Swapping side chains on a minibinder against a DUF4288 protein

Our target was a DUF4288 domain-containing protein from Pedobacter.

Target sequence: MKSKTFKLYYIMKWFAVKYIFRIISGEGKHSPQFDEQTRLLLSADKLNAFEKARSLAGQLNKSFRNRFGDLVSWKFVEIVEINEVANPEDGVEINSTIIEPENVTGFLEEIRLKKNYLSENTLSLNF

Starting minibinder, 77 residues: DEEFFKLLAKELRMMNPELQMENLQEIKNAFLKHGVDLEDIKEFFEEMLEYFEENGEEKIAKTVREFLKKLEALMKQ

The two are predicted to dock like this:
């Protein structure tokens, strides 16, 4: 017998939603930083998912004071992508973005640096 | 089923109780729109509650218990 959860996947969908936050430190004296967060939200359709995502955005803002007493804040900017995700499981595609860089060499160097950072941190965490 | 509830718990953790309740209502309404009767809907949320209690999701479980009380009251009318 199929479970009620299986029937729900025909009625409700998972959406991968990308949020952009601005990180503000002190009075903004440093170069601006942005945080891209992708979150899964369950909803009946894309419009409801967008409305839910906006309602959640205010609860995702955060702030703290660093060791210098400066306030560091995440401020919601926008929701920039909403994609329906097939049944969430190991290996499912959450997002796909096609990039056409004008400077391929520069793009590949940025990827190499990200890979090196990942390797350094992942290896130390996986022991 | 457990994988679904595991993902749903991750979503609901980020929400305050009011938004959590809205999400539970959305699920119920989707079931109703597709012809699922209230007894089967109640059983689904009882399974959800059991999963959350067994897996230490006490805050979300509290919201599900409150939702179930409202659902049971509706079923008596």

Every structure and outcome here was computed, so better and worse describe predicted interfaces rather than measured affinities.

Step 1. Following M21->E, the binder's predicted affinity for the target increased over the starting design. Position 21, in helix 2, had no lasting contact before or after, and binder M15 actually let go of target K52, so the contacts did not explain the gain. This variant became the parent, our best design so far.

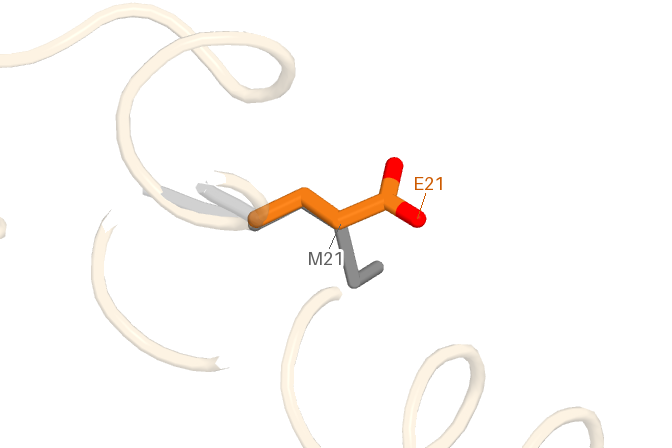
The M21->E swap, with no target residue near enough to draw; close-ups show old side chains in gray, new ones in orange and target residues in blue. Only one of the repeated predictions is pictured each time, with dashes for its possible hydrogen bonds; the text goes by what most predictions agree on, which may be fewer bonds.

Step 2. The thing to know about F4->Y + M15->N + N16->D + L19->M is that it greatly weakened the predicted interaction. The variant could not be placed reliably on the target. In the parent, F4 of helix 1 lay against target T5, L8, Y9, W14 and L42, while M15, N16 and L19 covered target S55, L56 and Q59. Added polarity may have hurt either patch, but no single swap could be blamed. The parent stayed.

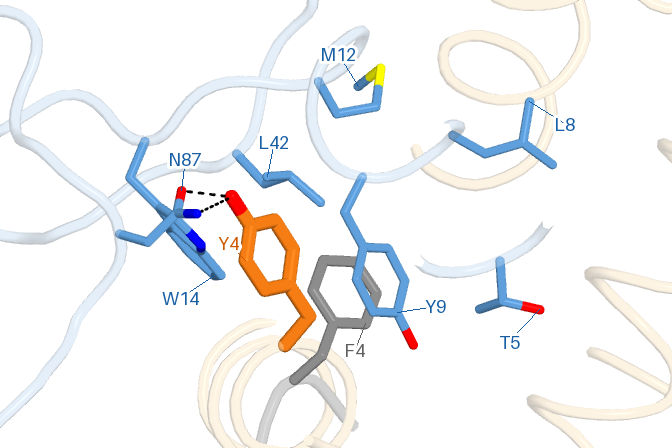
F4->Y, with target L8, Y9, W14 and L42 among the residues drawn.

Step 3. With L8->I in helix 1, the binder was predicted to bind less readily. The leucine had only grazed target W14 and L42. Isoleucine settled against L42, but binder F4 lost its own contact there. Perhaps the branch near the backbone crowded out a more useful neighbor. Leucine was kept.

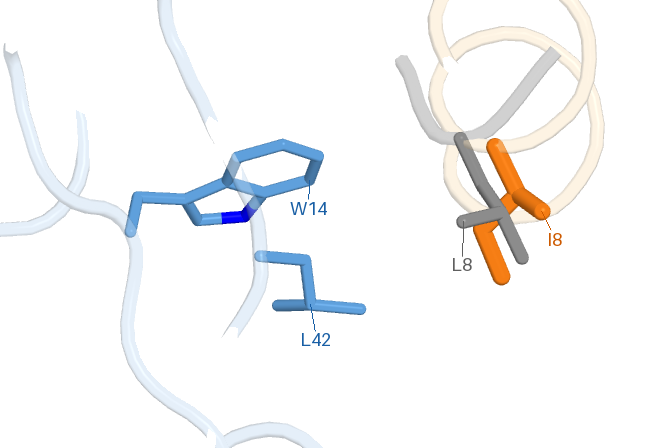
L8->I beside target W14 and L42.

Step 4. With E3->L + A30->K + F31->M + E47->D, the modelled association deteriorated, and the set was dropped. In helix 2, K30 reached beyond target M12 to I11 and A44, while M31 kept target L8 but lost I11. L3 and D47 only brushed the target. Binder E26 also lost its packing on target S43 and its salt bridge to K52, possibly because the new lysine competed for its charge.

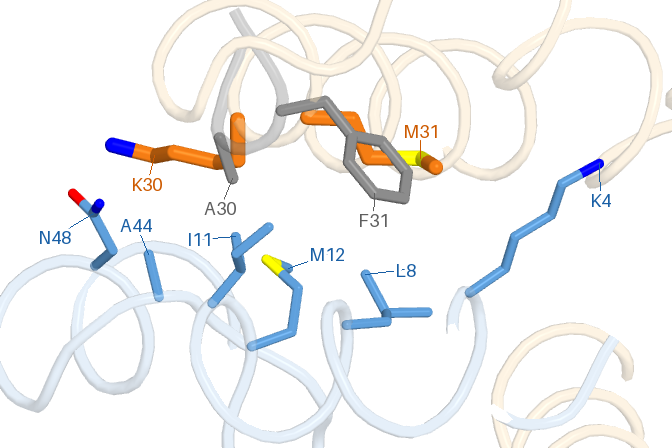
A30->K and F31->M near target L8, I11, M12 and A44.

Step 5. Relative to the parent, F4->M + L7->F + L19->E + H34->F seemed, in the prediction, to strongly disfavor complex formation. No trustworthy binding arrangement emerged. Besides altering F4, the set disturbed L7 on target W14 and P88, L19 on S55 and L56, and H34 on I11. These largely hydrophobic contacts may have depended on shape, and none of the swaps was kept.

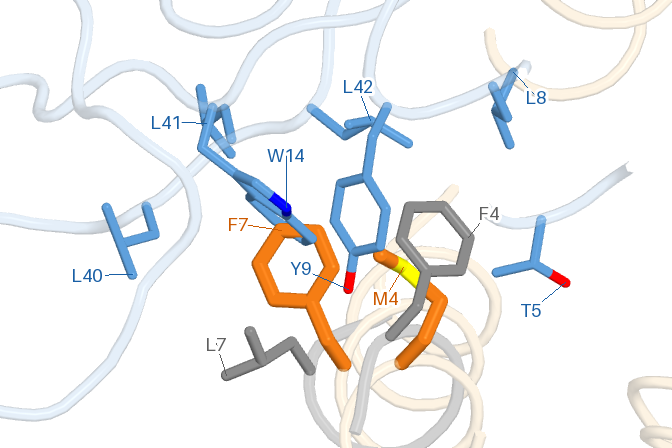
F4->M and L7->F laid onto the earlier design's pose, near target L8, Y9, W14 and L42.

Step 6. When L7->M + L19->E was made, predicted recognition of the target deteriorated sharply, again with no dependable pose. This step shared L19->E with the last, and a charge against target L56 was a plausible culprit. But both steps also replaced binder L7, so the question stayed open and the parent stood.

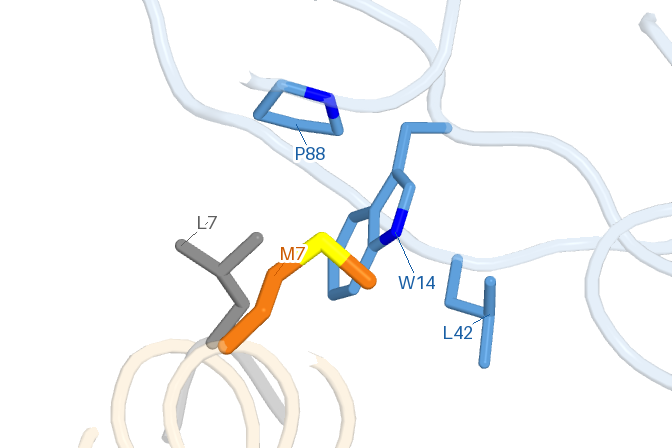
L7->M laid onto the earlier design's pose, beside target W14, L42 and P88.

Step 7. Following E11->Q + N23->M + I27->M + I41->L, predicted affinity increased. Q11, in helix 1, gave up the salt bridge to target K52 and the contact with W14, but kept its packing on L41 and L42 and its hydrogen bond to the L42 backbone. In helix 2, M23 traded a hydrogen bond to target K52 for packing on L42, and M27 moved from target L8 and L42 to M12. Binder L41, in helix 3, just reached target L8. Binder L7 and L8 gained target L40 and L42, respectively, though a few contacts elsewhere disappeared. Better hydrophobic cover of that strand may have outweighed the losses. All four swaps entered the new parent, with the credit shared.

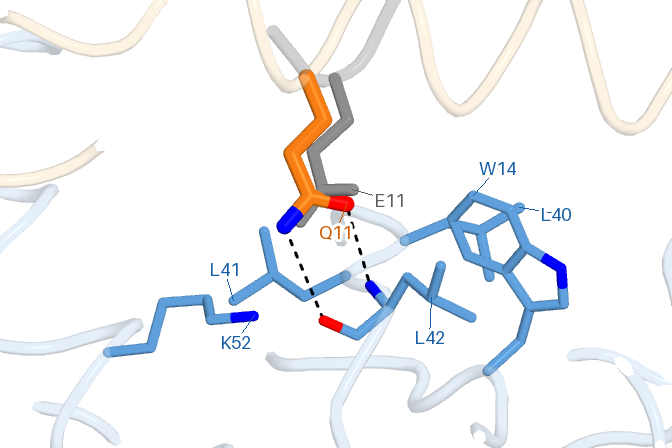
E11->Q with target W14, L40, L41, L42 and K52.

Step 8. The thing to know about Q11->Y is that it greatly weakened the predicted interaction. The tyrosine kept the backbone hydrogen bond, added another to target K52, and reached W14 and L40. Look at its neighbors, though: binder F4 lost target L8 and W14, and binder L8 lost L42. The ring probably took up room that helix 1 needed to sit properly. Glutamine stayed.

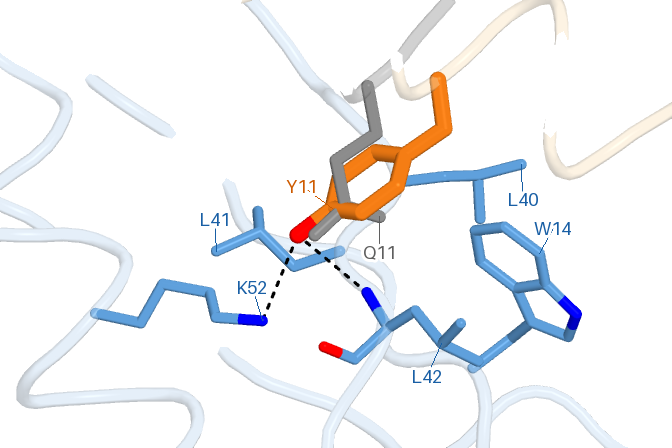
Q11->Y with target W14, L40, L41, L42 and K52.

Step 9. After N16->T + M23->F, the binder was expected to bind less readily. In the loop, T16 scarcely reached target Q59, where asparagine had rested. F23 kept target L42 and added K52, but binder F4, L7 and E26 lost target W14, L40 and M12, respectively. A rigid ring may have fitted less well than flexible methionine, although the loop swap could also have mattered. Neither was carried forward.

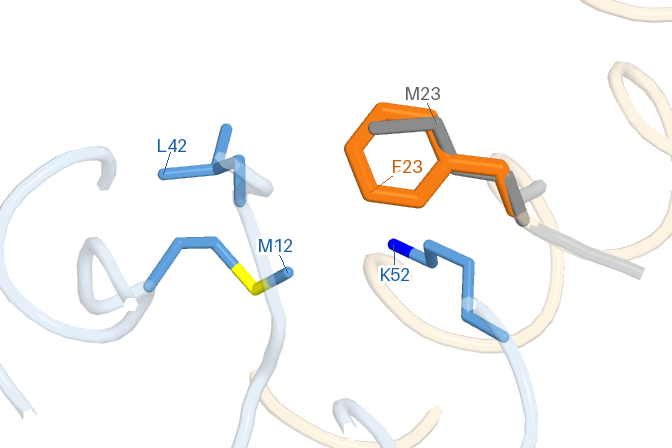
M23->F near target M12, L42 and K52.

Step 10. With D1->L + F4->D + D40->N + E43->F, the modelled association deteriorated and the binder shifted on the target. D4 made a hydrogen bond to the backbone of target L8 but abandoned Y9, W14 and L42, and L1 made only glancing contacts. Helix 3 lost its salt bridges, D40 to target K7 and E43 to target K4. Putting a small charged residue in place of the F4 ring was a likely cost, though it was not tested alone. We kept the parent.

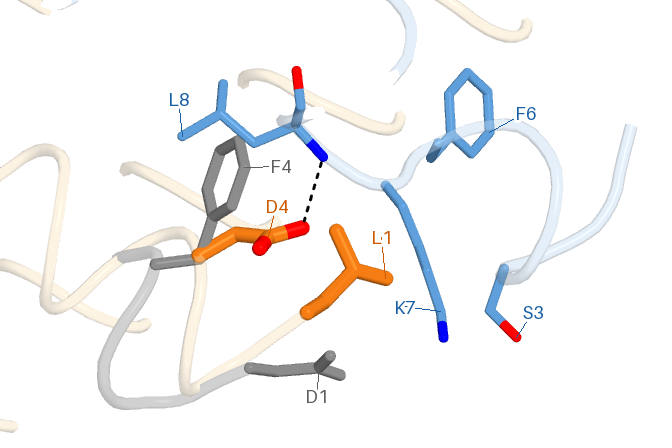
F4->D and D1->L, with the old binder laid onto the new pose, near target S3, F6, K7 and L8.

Step 11. Relative to the parent, V36->F + E47->R was predicted to disfavor complex formation and was set aside. Loop residue F36 added target K7 to the valine's contact with I11, while R47 merely skimmed T5. Across the interface, binder L7 and L8 lost target L40 and L42. Extra bulk at one edge may have loosened the center.

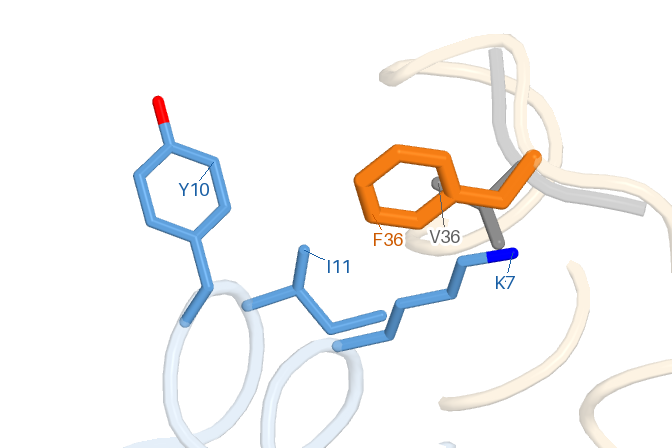
V36->F beside target K7, Y10 and I11.

Step 12. When D40->H + E43->N was made, predicted recognition continued about unaltered. The helix 3 salt bridges to target K7 and K4 both vanished. H40 rested on target F6 instead, and N43 found no regular partner. Those charge pairs apparently contributed little, or the new packing made up for them. The parent remained.

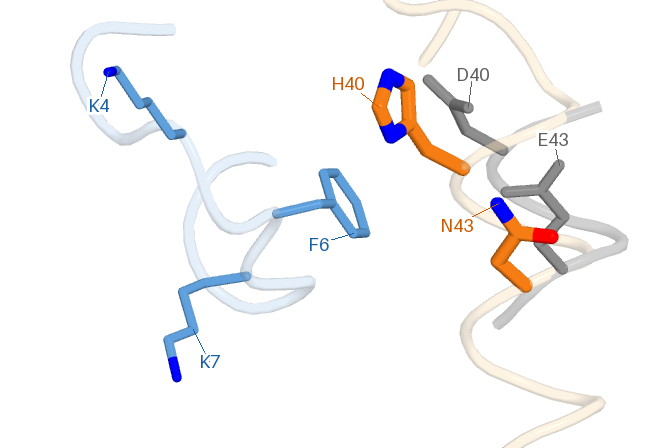
D40->H and E43->N near target K4, F6 and K7.

Step 13. Following E3->I + P17->A, predicted affinity increased. Early in helix 1, I3 packed against target loop residue P88, which glutamate had hardly reached. That suited a proline's nonpolar ring and removed a negative charge near target E89 and D90. Position 17 stayed clear of the target, so alanine could have helped only indirectly, perhaps through the shape of helix 2. The pair went forward together in the new parent.

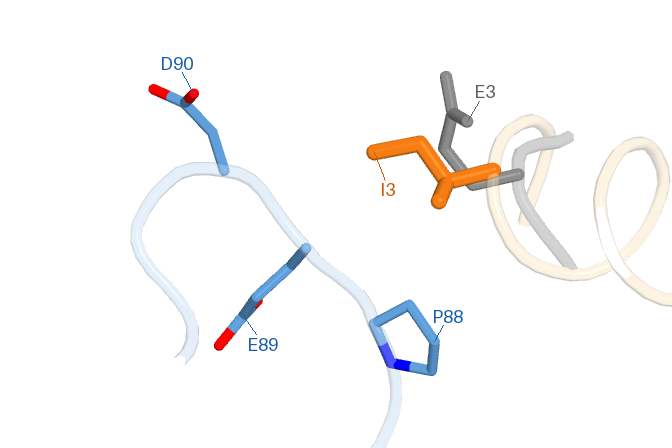
E3->I beside target P88, E89 and D90.

Step 14. The thing to know about L19->Q is that it weakened the predicted interaction. Here position 19 finally changed alone. Glutamine exchanged packing on target S55 and L56 for hydrogen bonds to Q59 and the S55 backbone. Despite some new packing elsewhere, binder I3 lost target P88, and F4 lost L8 and W14. The hydrogen bonds apparently could not replace the leucine's fit, so L19 stayed.

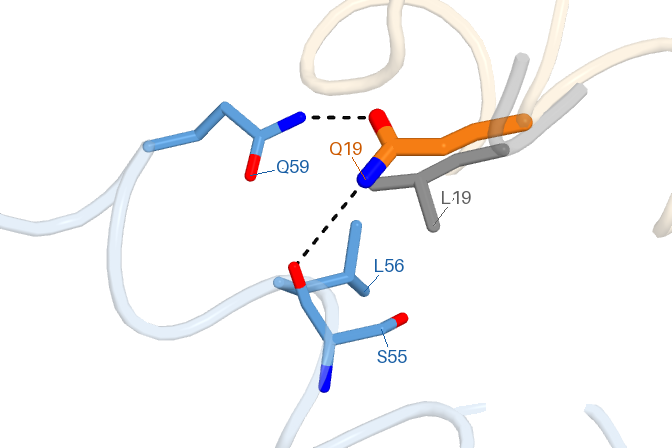
L19->Q with target S55, L56 and Q59.

Step 15. After I3->V + M14->Y + L19->I + E26->A, the binder was expected to bind far less readily, and no credible pose was found. In the parent, I3 touched target P88, and M14 and L19 touched L56. E26 made hydrogen bonds to target S43 and the A44 backbone and a salt bridge to K52, none of which alanine could supply. That loss was an obvious suspect, but the other swaps clouded the verdict. The set was dropped.

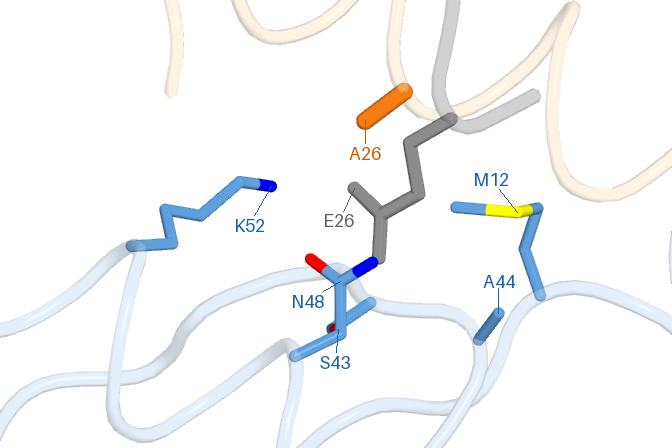
E26->A with target M12, S43, A44, N48 and K52.

Step 16. With E22->D, the modelled association deteriorated sharply. Neither residue had a steady partner on the target. Yet, as in step 14, binder I3 lost target P88 and F4 lost L8 and W14, despite gains elsewhere. Aspartate is a poorer helix former and may have unsettled helix 2, but direct contacts offered no explanation. Glutamate was kept.

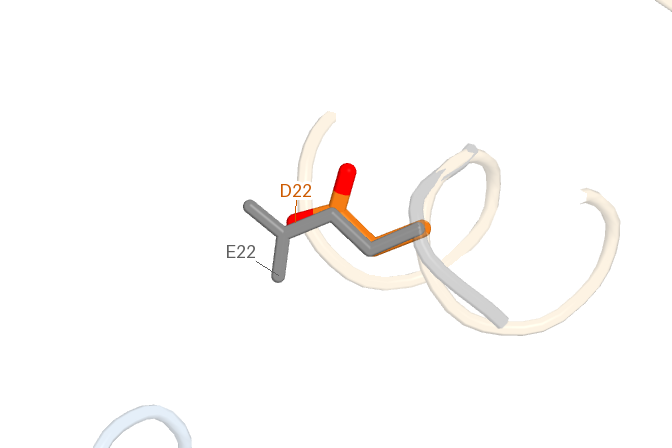
E22->D, with no target residue near enough to draw.

The best design overall came from step 13 and carried E3->I + E11->Q + P17->A + M21->E + N23->M + I27->M + I41->L. Its interface was confidently modelled, and its predicted binding was far better than at the start.

Final sequence: DEIFFKLLAKQLRMMNAELQEEMLQEMKNAFLKHGVDLEDLKEFFEEMLEYFEENGEEKIAKTVREFLKKLEALMKQ

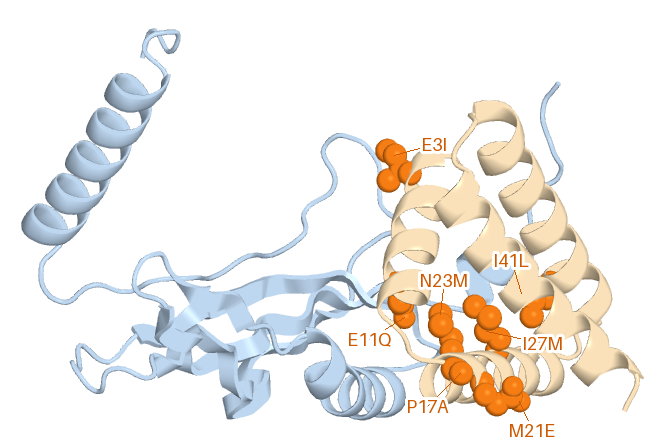
The final complex, with the target in pale blue, the binder in pale orange and side chains that differ from the start as orange spheres.

So what did this target want? The predictions favored a close hydrophobic fit over its L8, Y9, W14, L40 and L42, supplied by an aromatic F4, leucines at 7 and 8, and a flexible M23 on the binder. Around that center, the preferred design set I3 on target P88, L19 on L56, M27 on M12 and F31 on L8 and I11. Its main polar anchors were Q11, bonded to the target L42 backbone, and E26, bonded to S43, A44 and K52. Many of these residues changed only in groups, so their individual worth remained uncertain, and the helix 3 salt bridges looked replaceable.

Among single swaps, the predictions argued against isoleucine at binder position 8, tyrosine at 11, glutamine at 19 and aspartate at 22. More broadly, they disfavored new contacts won at the expense of helix 1's packing, and they stayed sensitive to helix 2 positions, 21 and 22, that made no steady contact with the target.